Changing a minibinder against a Eubacteriales ferredoxin

The target is ferredoxin from Eubacteriales, possibly a single domain of it: MKTKWLLTFPPELTGEPVTYTLIKNFNLKINILKASIDLNVSGNLLVLADGNKNEIDSALAWLGNTGVIVHPGDSQIVWNDALCVHCGACTAICPTKALSLDPSSWMVAFEGEKCLECGHCVPACPIGAISNNNGLHHA

The starting binder: SRLRRNLKKFLKQSGDKKIAKLLERLARKHAKNQKRFEVIVEFLENREYDKALIIVMASKRNYALRAPGKKKMVKMYRRLARRMARLIAQ

Folding the sequences together gives this model.
Amino acid sequence: MKTKWLLTFPPELTGEPVTYTLIKNFNLKINILKASIDLNVSGNLLVLADGNKNEIDSALAWLGNTGVIVHPGDSQIVWNDALCVHCGACTAICPTKALSLDPSSWMVAFEGEKCLECGHCVPACPIGAISNNNGLHHA
Amino acid sequence: SRLRRNLKKFLKQSGDKKIAKLLERLARKHAKNQKRFEVIVEFLENREYDKALIIVMASKRNYALRAPGKKKMVKMYRRLARRMARLIAQ
Repeated sequence: MKTKWLLTFPPELTGEPVTYTLIKNFNLKINILKASIDLNVSGNLLVLADGNKNEIDSALAWLGNTGVIVHPGDSQIVWNDALCVHCGACTAICPTKALSLDPSSWMVAFEGEKCLECGHCVPACPIGAISNNNGLHHA
Repeated sequence: SRLRRNLKKFLKQSGDKKIAKLLERLARKHAKNQKRFEVIVEFLENREYDKALIIVMASKRNYALRAPGKKKMVKMYRRLARRMARLIAQ
């Protein structure tokens, strides 16, 4: 069973050996897909975790008790330029600046290759110009 | 204009002339992005004040971080945000 997780580390937890514990104590195969870590700020790690249901559920419970924030990593972000009013609300919460404001035009741009698929931008857009494909994938 | 018509509807609904005046002044300073202000006014007209406030606060933040010489723009957006927050609190 393969599951994508976005792990968000508060600054006080960036030194915790989380991937070691997931592998050693929960018998998970972990593949790191993307990482964004900066000194004295929150860290983000997008991983593919492979194990049986019991192993995955136990790991999630442990992660929840450690203070690491776990989000589903399967949010495929779609930005609708035609609806966008370029206010930049989404750029304030994008950890990798996959959504960013062009310094000369002041227009929003989306670089999907930088995207961690965390989905935090979806509720941040007041006009619905950003969606995750999870709800639209089967339409 | 569509902006003027929608501001007229908002004024009848809330009576806050200072929000309307601030929005007109800000819209004139954003000639290449009039749609932002049309959307803000549509949210106000529909009593979706929280959504309008999100756009205004984001605009304020971007000027504060990226345009240090545009303090007047930050002040105008801040005043607009404060008045919108009062509408939410009613």

All structures and binding outcomes here are computational predictions, and none has been measured.

Step 1. For this binder, K51L with S59P was predicted to hinder binding severely. In helix 4 of the starting design, the first reference, Lys51 had rested against the target's Pro126 and Ser59 had grazed its Cys87. The variant could not be placed reliably on the target. Proline lacks the backbone NH a helix needs, making it a plausible culprit, but the changes were not separated.

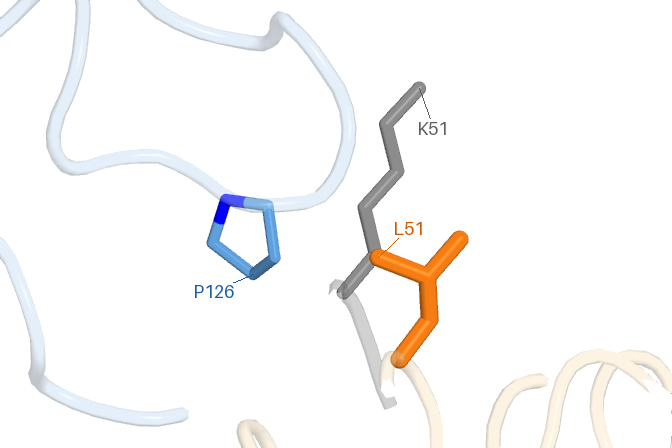
K51L beside the target's Pro126, with the old side chain gray, the new one orange and target residues blue. In every panel, a dashed line is a polar contact in that particular model; the text counts only contacts that most of the models share.

Step 2. R61K and A67Y left the design a much weaker binder in the prediction. Arg61 in helix 4 had leaned on the target's Ala92, and Ala67, in the following loop, on its Trp106. No dependable complex emerged. Lysine keeps the charge but shortens the reach, while tyrosine may need more room than there was beside the tryptophan.

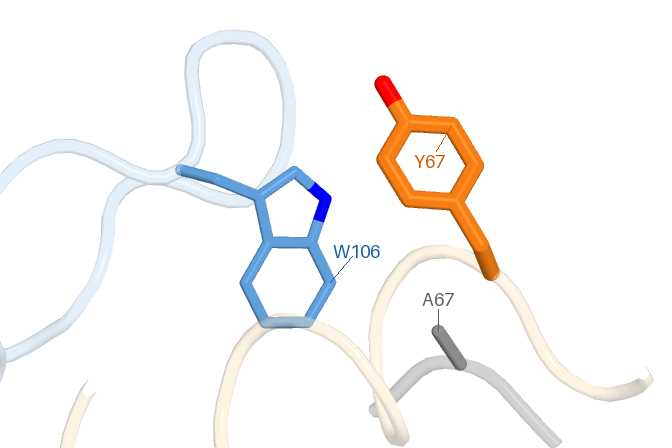
A67Y with the target's Trp106.

Step 3. K35M together with S59N was computed to be highly unfavorable for binding. Lys35 in helix 3 had hydrogen-bonded to the backbone of the target's Ala82 and lain against its Val85. Methionine cannot replace that donor, and asparagine adds bulk near the target's Cys87. Either might have mattered, but the binding mode was too uncertain to tell.

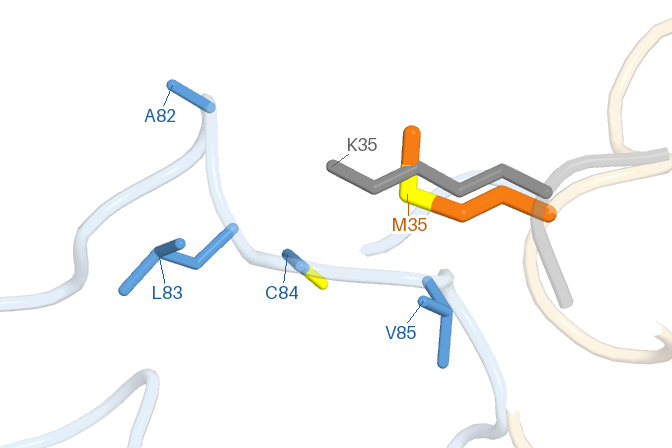
K35M with target residues Ala82 through Val85.

Step 4. V39I in helix 3 and N62L in helix 4 weakened predicted binding greatly. Val39 had met the target's Val85, while Asn62 had hydrogen-bonded to the target's Cys87 backbone and nestled against Leu101 and Trp106. The model found no convincing placement. Leucine is about the size of asparagine but cannot make that bond, a possible cost alongside the extra bulk at 39.

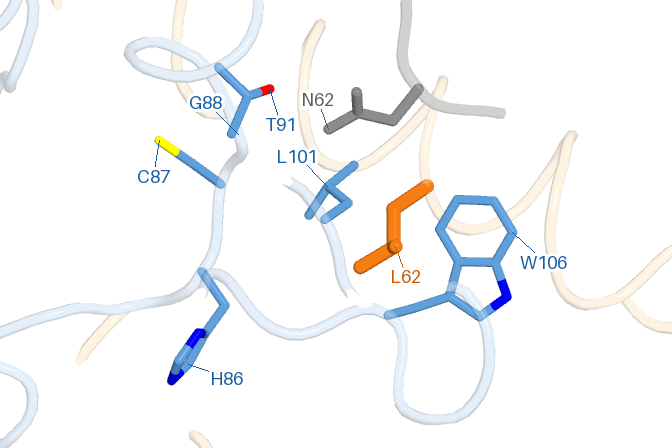
N62L among target residues including Cys87, Leu101 and Trp106.

Step 5. Under R36K and A64V, the modelled affinity moved upward, and this variant became the reference. Arg36 in helix 3 had hydrogen-bonded to the backbone of the target's Val85 and His86. Lys36 gave up those bonds, stayed against Val85 and added contact with Cys87. Position 64 in helix 4 had no lasting target contact before or after, but nearby Arg66 gained a hydrogen bond to the target's Leu101 backbone. The pair may have let the binder seat better, though neither change can be credited alone.

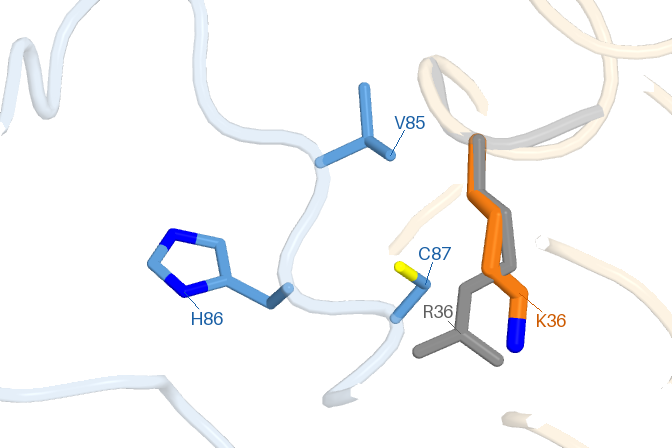
R36K with the target's Val85, His86 and Cys87.

Step 6. With K51W and R66V, binding was predicted to be far poorer. The binder's Lys51 had touched the target's Pro126, and Arg66, late in helix 4, had lain along Leu101 and Trp106 while bonding to the Leu101 backbone. The variant had no trustworthy docked position. Valine offers neither arginine's length nor its donors, and tryptophan may have crowded the other site.

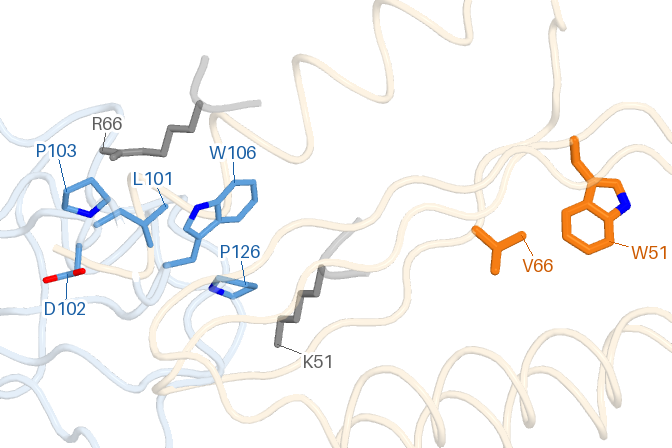
R66V and K51W laid onto the earlier design's pose, with the target's Leu101, Trp106 and Pro126.

Step 7. K36A plus N62D was expected to hinder binding badly. Alanine removes most of the side chain that had contacted the target's Val85 and Cys87. Aspartate keeps the shape of the binder's Asn62 but swaps its donor NH2 for a charged oxygen, a poor partner for a backbone carbonyl. Without a reliable complex, both explanations remained guesses.

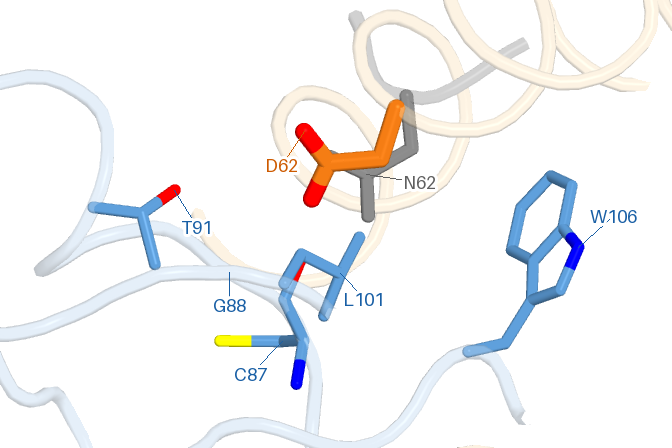
N62D near the target's Cys87, Leu101 and Trp106.

Step 8. F43L and N62F left a weaker predicted binder. Phe43 in helix 3 had covered the target's Pro126 and Ile127, whereas the smaller leucine only brushed Ile127. Phe62 still met Leu101 and Trp106 but lacked the bond to Cys87, and the binder's Arg66 lost its hydrogen bond and packing there. The new ring may have displaced the arginine, so both ends of the interface appeared to suffer.

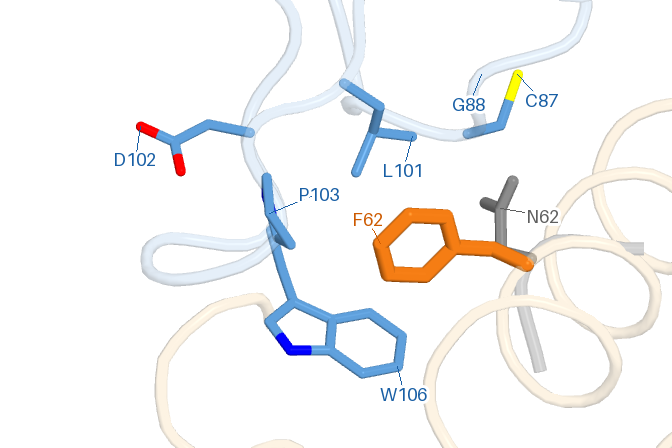
N62F with target residues including Cys87, Leu101 and Trp106.

Step 9. I54R with A58G, both in helix 4, came out unfavorable in the calculation. Arg54 kept isoleucine's contact with the target's Pro126 and added hydrogen bonds to the Pro123 and Ala124 backbone. Gly58 only skimmed the target's Cys87 and Ala89, where alanine had fitted snugly. Elsewhere, the binder's Ile55 reached Val85, Ser59 formed a backbone-to-backbone bond with Cys87, and Arg61 bonded to Thr91. These gains do not explain the decline; perhaps losing the methyl group and loosening the helix outweighed them.

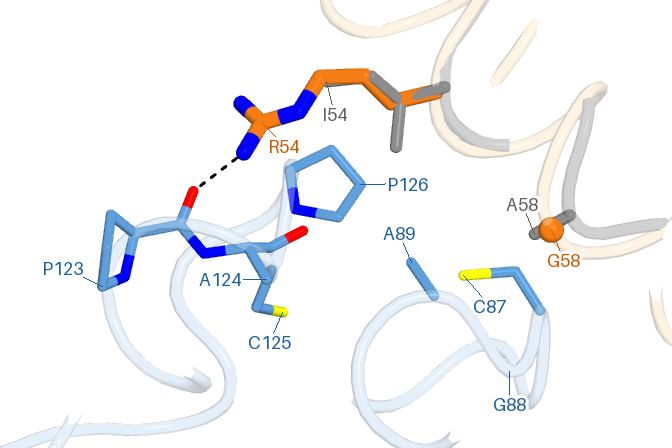
I54R and A58G with target residues including Cys87, Ala89, Pro123, Ala124 and Pro126.

Step 10. F43W and K51M, at two binder positions facing the target's Pro126, sharply weakened computed binding. Phe43 had also touched Ile127, and the variant's placement was unresolved. Tryptophan might be too large for that patch, and methionine removes a charge from the binder's surface. Like the leucine and tryptophan tried at 51, it came with a partner change, so its own effect was unknown.

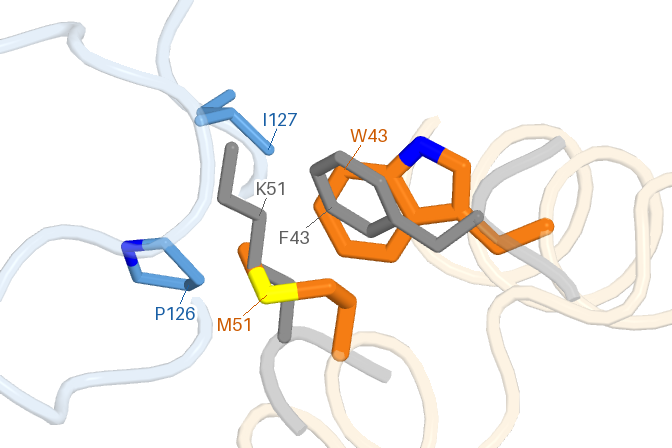
F43W and K51M with the target's Pro126 and Ile127.

Step 11. Under A58N and N62D, predicted affinity moved downward. Asn58 sat against the target's Gly88 and Ala89, where alanine had met Cys87 and Ala89. Asp62 retained the contacts with Leu101 and Trp106 but lost the hydrogen bond to Cys87. That supported the idea that the binder needs a donor at 62, although the larger residue at 58 could also have contributed.

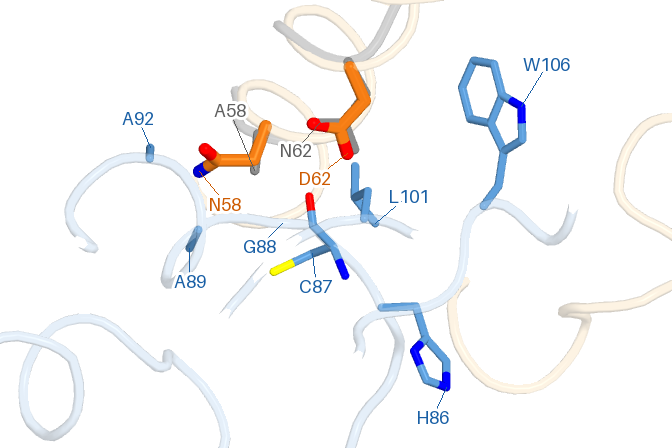
N62D and A58N with target residues including Cys87, Gly88, Ala89 and Trp106.

Step 12. Once Y63S and R66E were made in helix 4, the model expected far poorer binding. Ser63 still touched the target's Trp106, as tyrosine had. Glu66 lay against Pro103 and Trp106, having lost arginine's packing and hydrogen bond at Leu101. The binder's Ala67 slipped off Trp106, while its His30 came into contact. Losing a ring and reversing a charge probably disturbed the fit around this tryptophan.

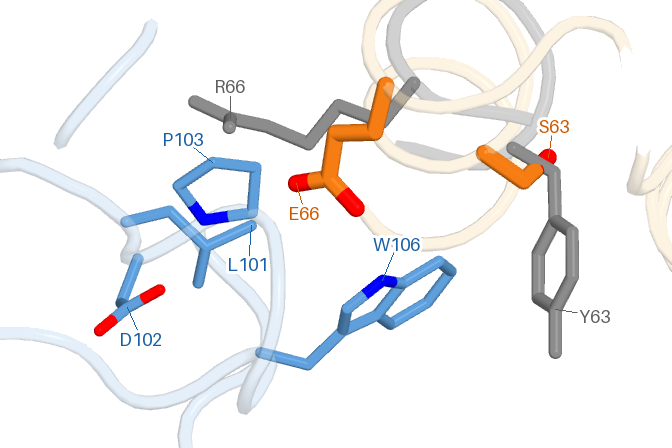
R66E and Y63S with the target's Leu101, Asp102, Pro103 and Trp106.

Step 13. For this binder, A58I with R66M was computed to hinder binding heavily. Isoleucine puts a branched side chain where alanine had lain close to the target's Cys87 and Ala89. Methionine mimics the greasy stem of Arg66 but cannot replace its bond to the target's Leu101. No credible complex was available to test either explanation.

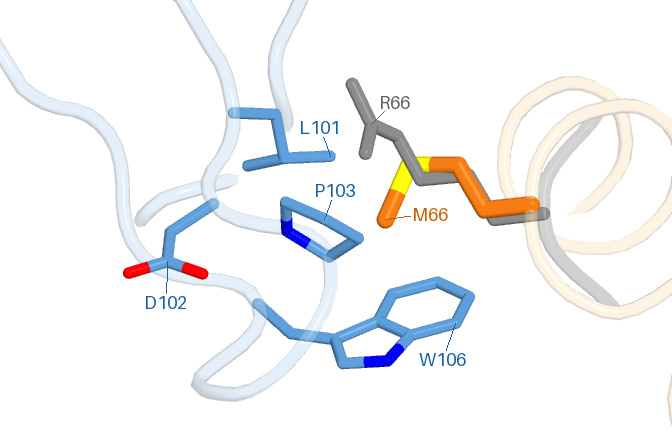
R66M near the target's Leu101 and Trp106.

Step 14. L11R and H30R left the design a stronger predicted binder, and it became the reference, still carrying R36K and A64V. Position 11 in helix 1 made no persistent target contact with either residue. In the loop, Arg30 just reached the target's Trp106, which His30 had not steadily touched in the previous reference. Arginine can interact well with an aromatic ring, but so faint a contact explains little, and an indirect effect of Arg11 was also possible.

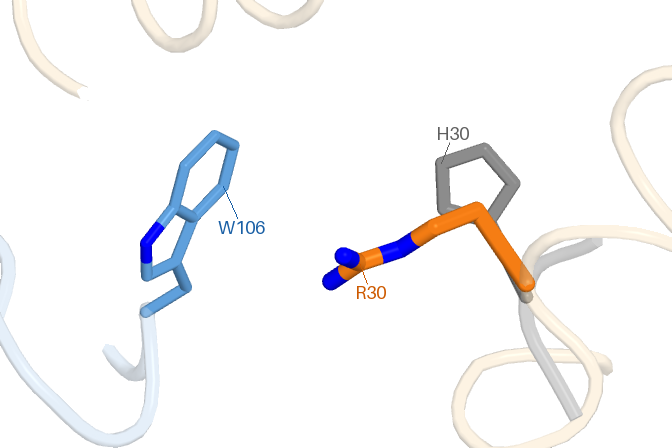
H30R with the target's Trp106.

Step 15. K36Q combined with I54D was strongly unfavorable for modelled binding. Gln36 stayed on the target's Val85 and bonded to its backbone, but lost lysine's contact with Cys87. Asp54 still touched Pro126. The contacts changed little for so large a drop; a negative charge may be unwelcome beside that proline and the nearby backbone carbonyls.

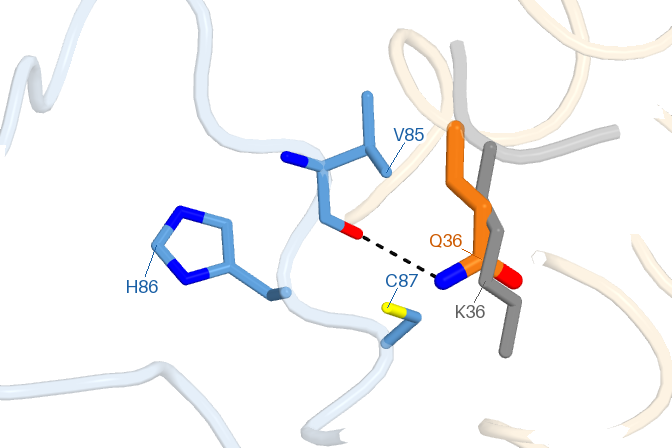
K36Q with the target's Val85, His86 and Cys87.

Step 16. N33Q in the loop and K36Q in helix 3 left predicted binding about as it was, and neither was kept. Asn33 had hydrogen-bonded to the backbone of the target's Val85, which Gln33 hardly reached. Gln36 supplied its own bond to that backbone, possibly compensating. Since glutamine at 36 was tolerated here, I54D looked the likelier cause of the drop in step 15.

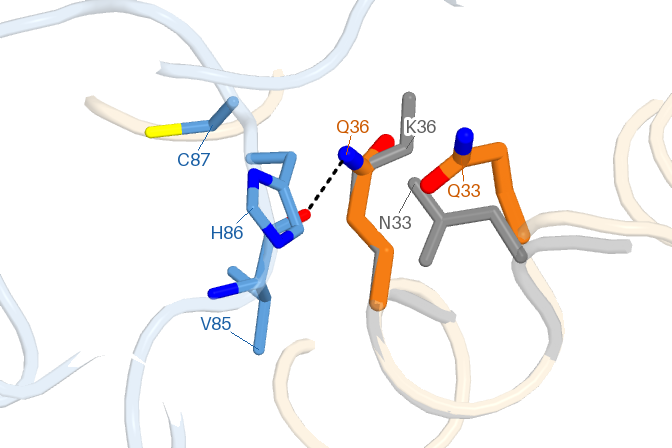
K36Q and N33Q with the target's Val85, His86 and Cys87.

Step 17. Under R30H and Y63F, the expected affinity moved downward. Returning to His30 removed the light touch on the target's Trp106, while Phe63 packed against that residue as tyrosine had. The result was consistent with Arg30 being useful, but the missing tyrosine hydroxyl could also have mattered, and the contacts did not settle it.

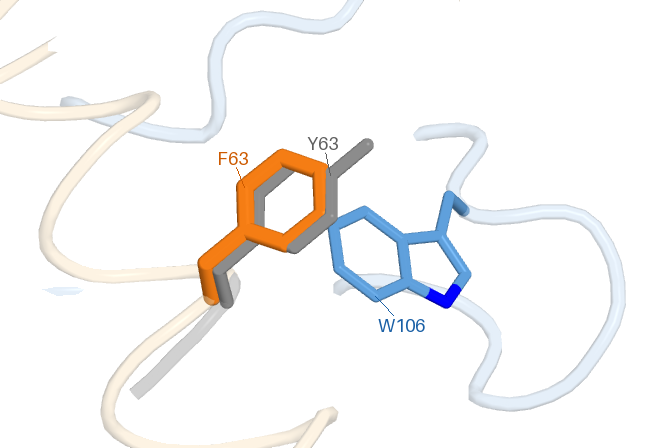
Y63F with the target's Trp106.

Step 18. With K36W and R66L, the prediction was for poorer binding. Trp36, despite its size, only grazed the target's Val85 and Cys87, where lysine had packed well. Leu66 contacted the target's Leu101, Pro103 and Trp106 but could not bond to the Leu101 backbone. Hydrophobic bulk apparently did not make up for what the two flexible, charged side chains had provided.

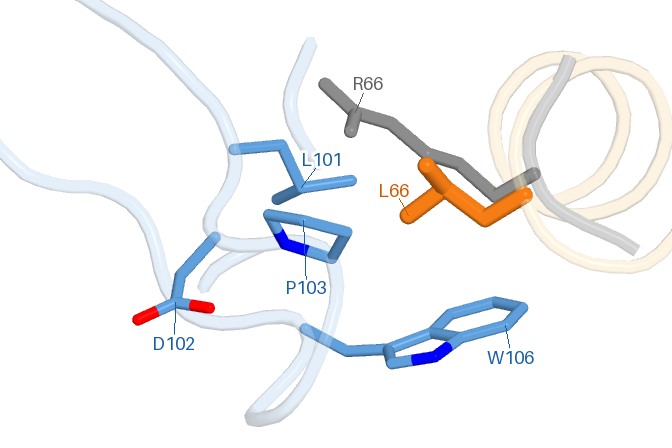
R66L with the target's Leu101, Asp102, Pro103 and Trp106.

Step 19. A58Q with R61K was predicted to hinder binding severely. The binder's Ala58 had fitted against the target's Cys87 and Ala89, and Arg61 against Ala92; the variant's position on the target was uncertain. Glutamine may have been too long for the gap, but R61K had also appeared in the steep decline of step 2, so it remained under suspicion too.

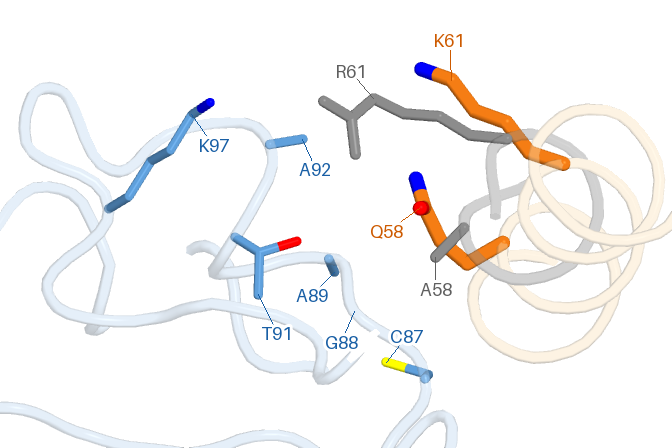
A58Q and R61K with target residues including Cys87, Ala89 and Ala92.

The best design overall was the reference from step 14, carrying L11R, H30R, R36K and A64V. It had a confidently modelled interface and was predicted to bind far better than the start.

Its sequence: SRLRRNLKKFRKQSGDKKIAKLLERLARKRAKNQKKFEVIVEFLENREYDKALIIVMASKRNYVLRAPGKKKMVKMYRRLARRMARLIAQ

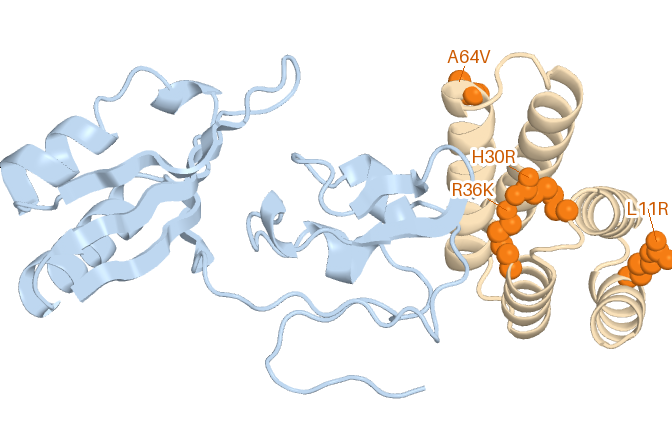
The final complex, with the target pale blue, the binder pale orange and side chains that differ from the start as orange spheres.

The predictions favor a binder that covers the target's small hydrophobic patches while offering hydrogen bonds to its exposed backbone. Because changes always came in pairs, each preference is an inference. Around the target's Ala82 to Cys87, the favored arrangement has polar side chains at binder positions 33, 35 and 36, with Val39 against Val85. Lysine is the retained choice at 36, and glutamine was tolerated alongside Gln33. The target's Pro126 is covered by the binder's Phe43, Lys51, Ile54 and Ile55, with Phe43 also reaching Ile127.

In the middle of helix 4, the models favor alanine at 58, since variants with either smaller or larger residues declined, and arginine at 61 against the target's Ala92. Asn62 and Arg66 each combine packing on the target's Leu101 and Trp106 with a hydrogen bond to its backbone, and every variant replacing either fared worse. The binder's Tyr63 and Ala67 complete the surroundings of Trp106, with Arg30 at the edge. Arg11 and Val64 are worth keeping with their partner changes, although they make no steady contact.

The predictions argue against trading the donors at 62 and 66 for hydrophobic or acidic residues, placing aspartate at 54, resizing 43 or 58, and putting proline inside helix 4. They also caution against judging by added hydrogen bonds alone, since step 9 gained several and still lost predicted affinity.